# Mutating a minibinder against a STAS/SEC14 domain-containing protein

A glycine sits in a surface loop just ahead of one of the target's helices, leaving the backbone there unusually open. The site runs from this glycine along the helix and across neighbouring loops. The target is a STAS/SEC14 domain-containing protein from Gammaproteobacteria, possibly a single domain of it, and the binder is a 68-residue miniprotein.

Target sequence: MVNKKFSAHGDVHAHFLQERRILSISLSGPFNLEFILKYQRVVGAEREKIQVPCWASLVNVHGLALAPMEATADAQLIVDEAVDSGLVATAVVLHETEGLALQQKFWSKIYDASTLPFQFFSDSSAASDWLVEKIASGMQRHNVYQSRNITR

Starting binder: MTFDEFYEKVSKKGNYNDPEDTDFTISDLDEVIEENPDLEVDAYREGDYIVAHASLDGKEMEAYFRIK

Predicted structure:
């Protein structure tokens, strides 16, 4: 047996948009458990390039994006790690309208376990505008903290 | 429809674990979810169907929904 390139199911692409401070993530489902490792590798590598204190993620989801229940716990850990590294908001765009409420419920399980602001959008442009606002608010809080911390 | 209405329909027909007998569609599942925000749903795709385990207020069921 030589077909080892089928161990993960699902596609992921990530690119950090430096000007807007948005990590753009594109996903295509359905997903298996092995996909979580692929996601961590691809997205993690792009996250390591981020050198700003506040940034946001735009997640574009294609196909009927459902995963096994075990994937939810791993995804929650990934979100927690991203928040620790400066993630201030996530926007999720679900492009498949079939089963939209079902998909929203699945994705909400990932984010509702955290304090991270998140929102669903039907349009990437509206999502990006919302994220830019969240980044600006995060930077304002960061700058106020820095200006008030005058040490001896 | 409400989850109680859905539960009654599935229980009355006795076919909620048979994808060939289901009259439910993914749109019906979405409606149940939208009308019942506290509903717990764990679902996955099996070919042309969604298999959903749903529970609310101590009632649990598993049913098949056609993907149109």
């Amino acid at each position: 047996m030589v077909n080892k390139k089928f161990s993960a199911h699902g596609d992921v692409h990530a690119h950090f948009l430096q000007e807007r401070r948005i990590l753009s993530i594109s996903l295509s489902g359905p997903f298996n458990l092995e996909f979580i490792l692929k996601y961590q590798r691809v997205v993690g590598a792009e996250r390591e390039k981020i050198q700003v204190p506040c940034w946001a993620s735009l997640v574009n989801v294609h196909g009927l994006a459902l995963a096994p229940m075990e994937a939810t716990a791993d995804a929650q850990l990934i979100v927690d790690e991203a928040v620790d590294s400066g993630l201030v908001a996530t926007a999720v765009v679900l492009h498949e309208t079939e089963g939209l409420a079902l998909q929203q419920k699945f994705w909400s399980k990932i984010y509702d376990a955290s304090t991270l602001p998140f929102q669903f959008f039907s349009d990437s442009s509206a999502a990006s505008d919302w994220l830019v606002e969240k980044i600006a608010s995060g930077m304002q809080r960061h700058n106020v903290y820095q200006s008030r911390n005058i040490t001896r | 429809m409400t989850f109680d209405e859905f539960y009654e329909k599935v229980s009355k027909k006795g076919n909620y674990n048979d994808p060939e007998d289901t009259d439910f569609t993914i749109s019906d599942l979405d409606e149940v979810i939208e009308e019942n925000p506290d509903l717990e749903v764990d679902a996955y795709r099996e070919g042309d169907y969604i298999v959903a385990h749903a529970s609310l207020d101590g009632k649990e069921m598993e049913a098949y929904f056609r993907i149109k």

All structures and binding effects here are computed, not measured. Each design mutates the incumbent, the best binder so far, and is compared with it.

At the start, the binder's second helix rests against the target's G99, A101 and L102, while its first strand passes the target's M69, K105 and K109.

## Y16K

With Y16K, binding would probably be about unchanged. Neither tyrosine nor lysine makes steady target contact from this binder loop, which may explain the indifference. Binder I67 picks up a contact with target L64, but the incumbent stays.

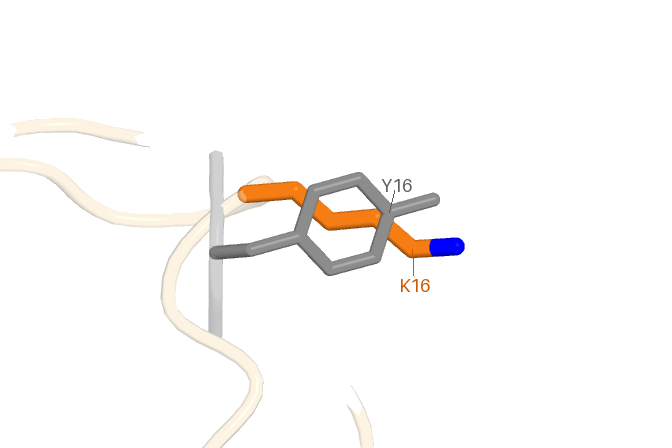
Y16K, with the old binder laid onto the new pose and no target residue near enough to draw; close-ups show the old side chain in gray, the new one in orange and target residues in blue. Each close-up shows one of several predicted models, with close polar atoms joined by dashes; the text follows the consensus of the predictions, so the two can differ.

## D42I

The D42I form is predicted to perform worse than the incumbent. Both side chains lie against target M69 from the first strand, so the contacts do not explain the loss. Perhaps the negative charge is useful near target K109.

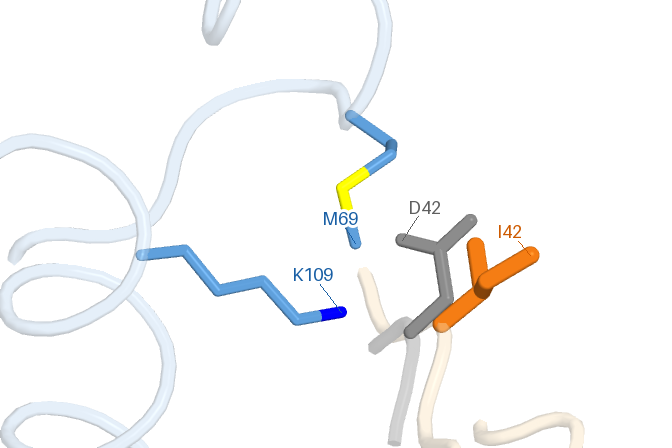
D42I with target M69 and K109.

## D30K

For D30K, the computed result is a large loss. In the second helix, D30 touches target G99 and A101 and hydrogen-bonds to the backbone of L100, A101 and L102. Backbone NH groups at the start of a helix need acceptors, which lysine's side chain cannot supply. That is a likely cause, although the mutant cannot be placed reliably.

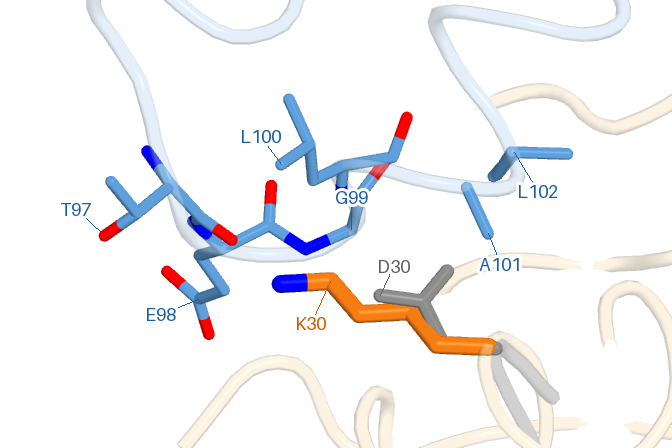
D30K laid onto the earlier design's pose, with target residues T97 through L102.

## V41D

Under V41D, interaction with the target is expected to be disfavoured. V41, in the first strand, leans on target K105, and its backbone hydrogen-bonds to K109. The mutant's position is uncertain, but nearby lysines evidently do not guarantee a welcome for an acid. Valine's nonpolar surface and preference for strands may matter more.

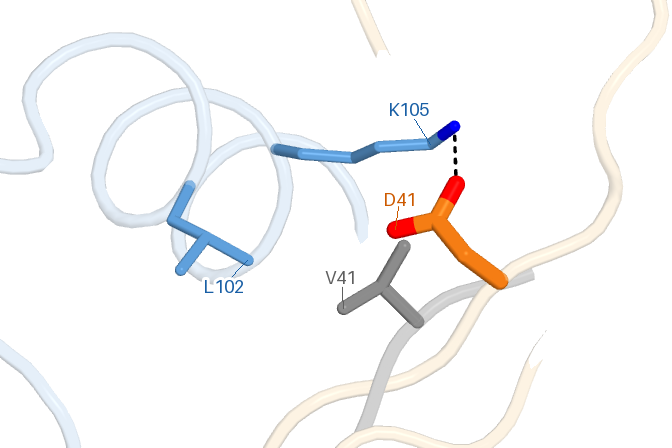
V41D with target L102 and K105.

## A43F

The predicted verdict on A43F is a loss. The methyl group of A43, also in the first strand, touches target L102. A phenyl ring may not fit that space, though no dependable bound structure emerges to confirm it.

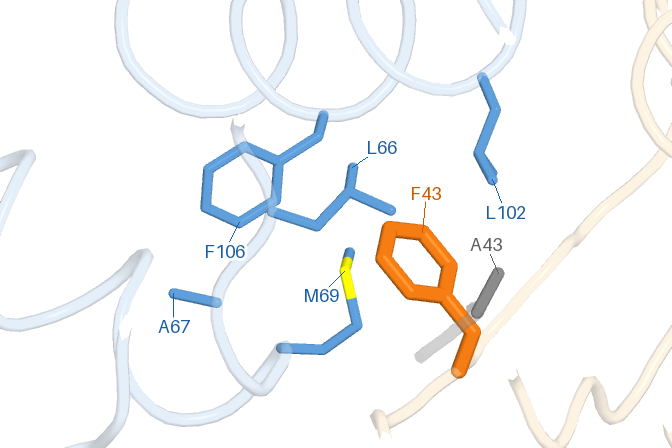
A43F with target L66, A67, M69, L102 and F106.

## A54L

Applied to the incumbent, A54L favours modelled binding and is carried forward. Neither residue steadily touches the target from this second-strand position, so the contacts offer no explanation. Leucine might fill out the binder's own core and steady its fold.

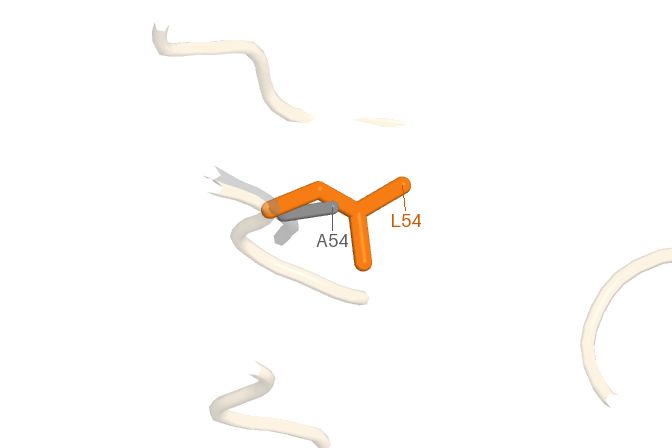
A54L, with no target residue near enough to draw.

## R45I

R45I would probably leave binding much as it is. R45, in the first strand, touches target P30. Isoleucine keeps that contact, reaches L66 and forms a backbone-to-backbone hydrogen bond with A67. Binder D42 gains a salt bridge to target K109, and binder Y44 meets P68 and M69.

However, binder I26 loses target G99 and L102, and the backbone of binder P37 loses its hydrogen bond to K105. The gains and losses may cancel, and the incumbent stands.

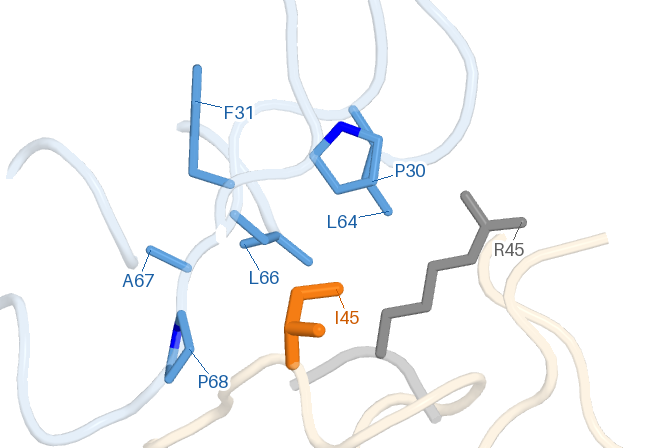
R45I with target P30, F31, L64, L66, A67 and P68.

## I26F

The I26F form is predicted to perform far worse than the incumbent. From the second helix, I26 nestles against target L64, G99 and L102. The mutant yields no trustworthy arrangement, so crowding by the rigid ring is only an inference.

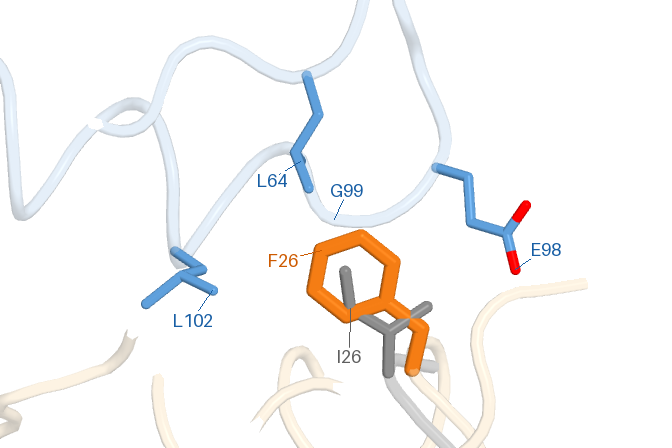
I26F with target L64, E98, G99 and L102.

## R45L

For R45L, the computed result is a gain, and it becomes the incumbent. Leucine trades arginine's contact with target P30 for L66 and A67, and its backbone hydrogen-bonds to that of A67. Binder Y44 meets target P68 and M69, and binder S27 hydrogen-bonds to E98. Hydrogen bonds are lost from binder D30 to the G99 backbone, and from the backbones of binder P37 and V41 to K105 and K109, respectively.

Isoleucine also makes the A67 bond, so that bond alone cannot account for the gain. Leucine's shape may suit this nonpolar loop without pulling binder I26 off its partners.

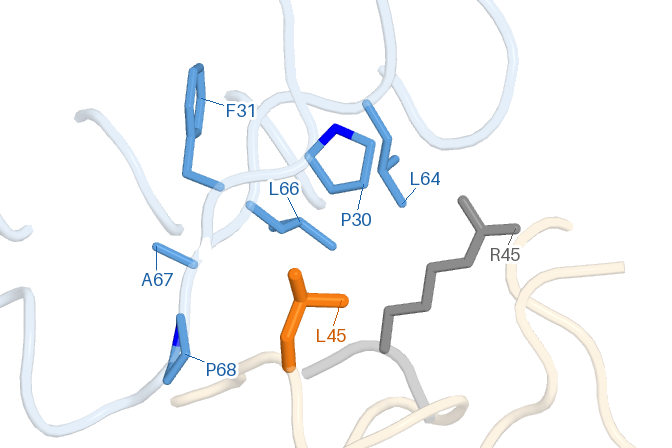
R45L with target P30, F31, L64, L66, A67 and P68.

## E34Q

Under E34Q, the interaction is expected to be essentially unaffected, and the incumbent remains. E34, in the second helix, rests on target A101, which glutamine only grazes. Neither the charge nor this contact seems to contribute much.

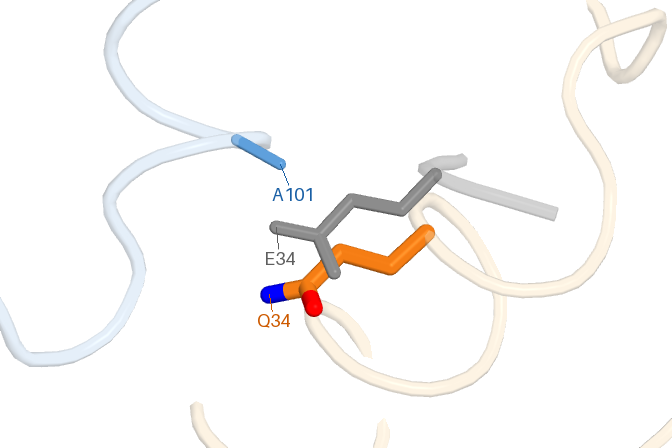
E34Q with target A101.

## Y44M

The predicted verdict on Y44M is a loss. In the first strand, Y44 covers target P68, M69 and F106 and hydrogen-bonds to K109, whereas methionine just brushes P68. Binder L45 lets go of target A67, backbone bond included, and binder I33 leaves K105.

New interactions of binder P37, D42 and L45, with target K105, M69 and P30 respectively, do not compensate. The flat ring probably helps seat the whole strand.

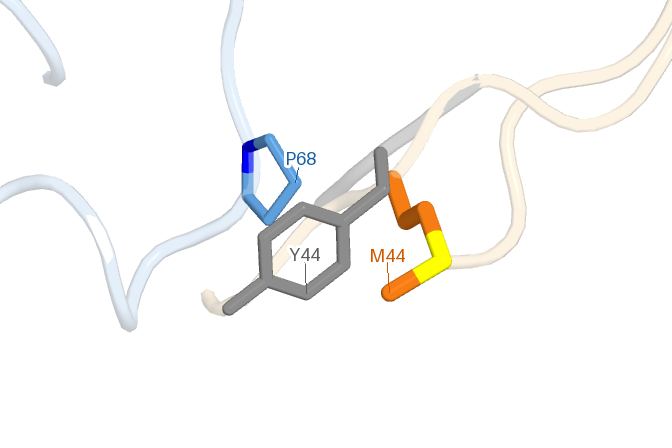
Y44M with target P68, the old binder laid onto the new pose.

## D30N

Applied to the incumbent, D30N favours modelled binding and is kept. Asparagine preserves the packing on target G99 and A101 and the hydrogen bonds to the L100, A101 and L102 backbone. Binder S27 loses its bond to target E98, so the contacts do not explain the gain. Possibly the amide keeps aspartate's reach while costing less to strip of water, or avoids repulsion from E98.

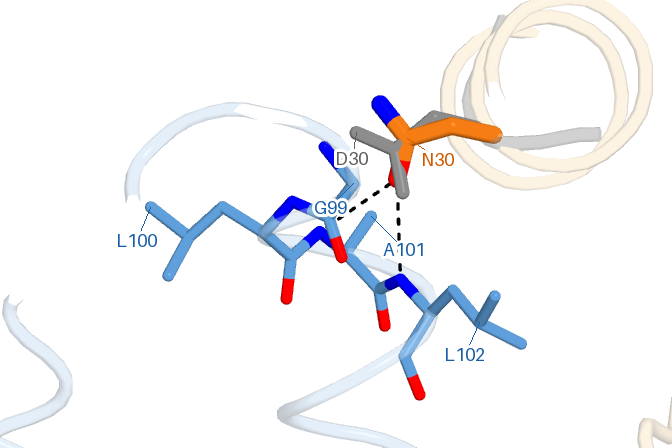
D30N with target G99, L100, A101 and L102.

## I26L

With I26L, binding would probably stay level, so the incumbent is retained. Leucine keeps target G99 but exchanges L64 and L102 for E98, while binder I50 comes to touch L102. An aliphatic residue of the same size appears tolerable here, unlike phenylalanine.

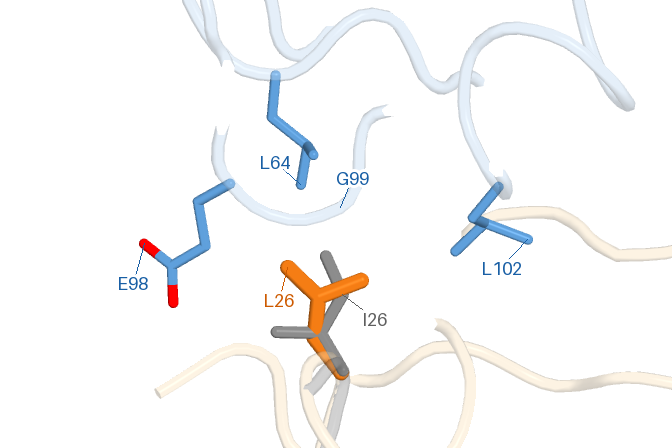
I26L with target L64, E98, G99 and L102.

## N30Q

The N30Q form is predicted to perform far worse than the incumbent. Glutamine still touches target G99 and A101, but its backbone hydrogen bonding shrinks to L100 alone, and binder I33 slips off A101. The amide is the same as asparagine's, so the extra methylene probably carries it out of position.

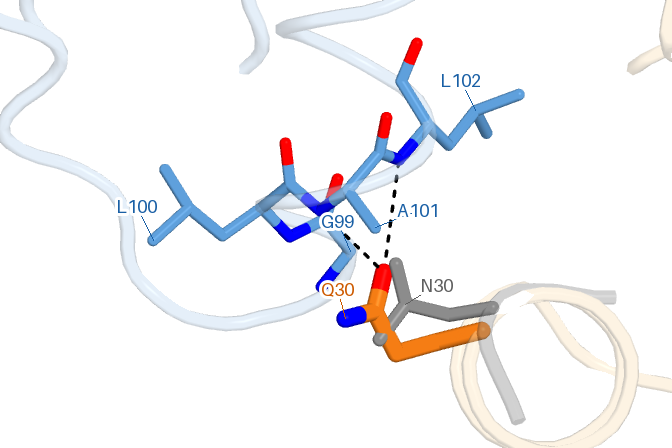
N30Q with target G99, L100, A101 and L102.

## L45F

For L45F, the computed result is a large loss. In the incumbent, L45 lies against target L66, A67 and P68. Phenylalanine instead touches P30, L64 and L66, and the backbone bond to A67 disappears. Binder V41, Y44 and I67 lose target K105, F106 and L64, respectively. The bulky ring seems to lever the strand out of place.

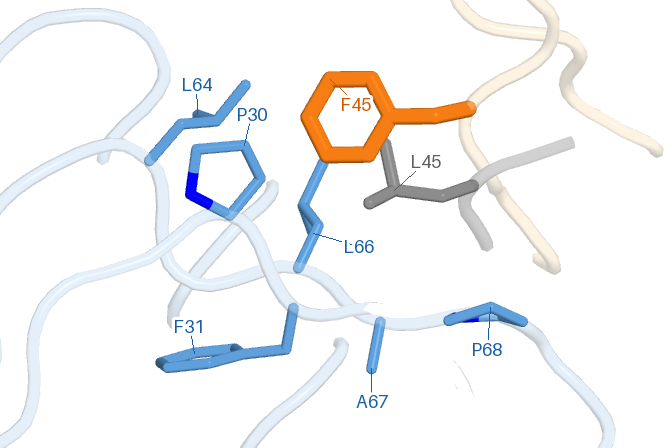
L45F with target P30, F31, L64, L66, A67 and P68.

## Y44F

Under Y44F, the interaction is expected to be about the same, and the incumbent holds. Both rings cover target P68, M69 and F106, and tyrosine's earlier hydrogen bond to K109 is already absent in this incumbent. Together with Y44M, this suggests that the ring matters more than the hydroxyl.

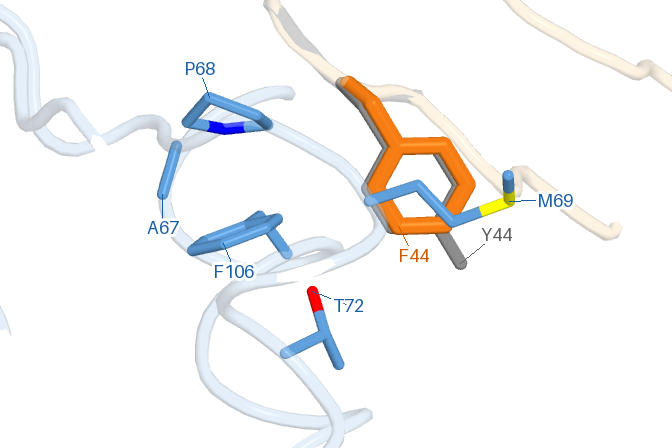
Y44F with target A67, P68, M69, T72 and F106.

## The final design

The best design carries D30N/R45L/A54L. It is predicted to bind far better than the starting binder, and its interface is modelled with confidence.

Final binder: MTFDEFYEKVSKKGNYNDPEDTDFTISDLNEVIEENPDLEVDAYLEGDYIVAHLSLDGKEMEAYFRIK

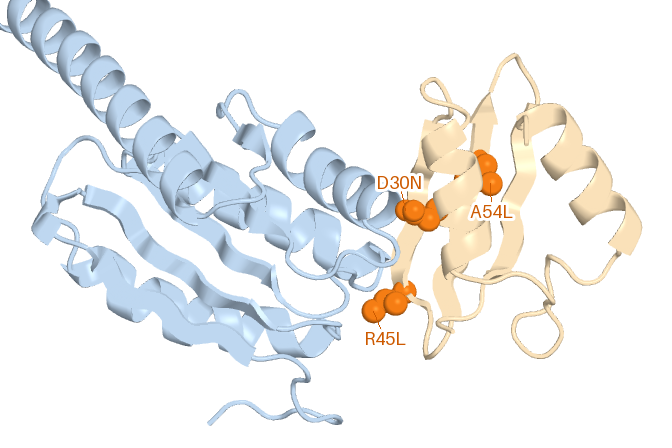
The final complex, with the target in pale blue, the binder in pale orange and the side chains that differ from the start as orange spheres.

## What this target wants from a binder

At the start of the target's helix, the predictions favour a short hydrogen-bond acceptor at binder position 30, facing the backbone of L100, A101 and L102. Asparagine does best, aspartate serves, and the longer glutamine and lysine are costly. Nearby, position 26 takes isoleucine or leucine, and binder L29 and I33 add packing on target L102.

Along the target's L66 to M69 stretch, they favour leucine at binder position 45, with its backbone bonded to A67, and an aromatic ring at 44 against P68, M69 and F106. Valine is preferred at 41, beside target K105, and aspartate at 42, which forms a salt bridge with K109 in the final model. Leucine at 54 appears to help indirectly, while positions 16 and 34 tolerate the substitutions tried.

The predictions argue against phenylalanine at 26, 43 or 45, aspartate at 41, isoleucine at 42 and methionine at 44. Even on the nonpolar parts of this site, fit appears to count for more than bulk.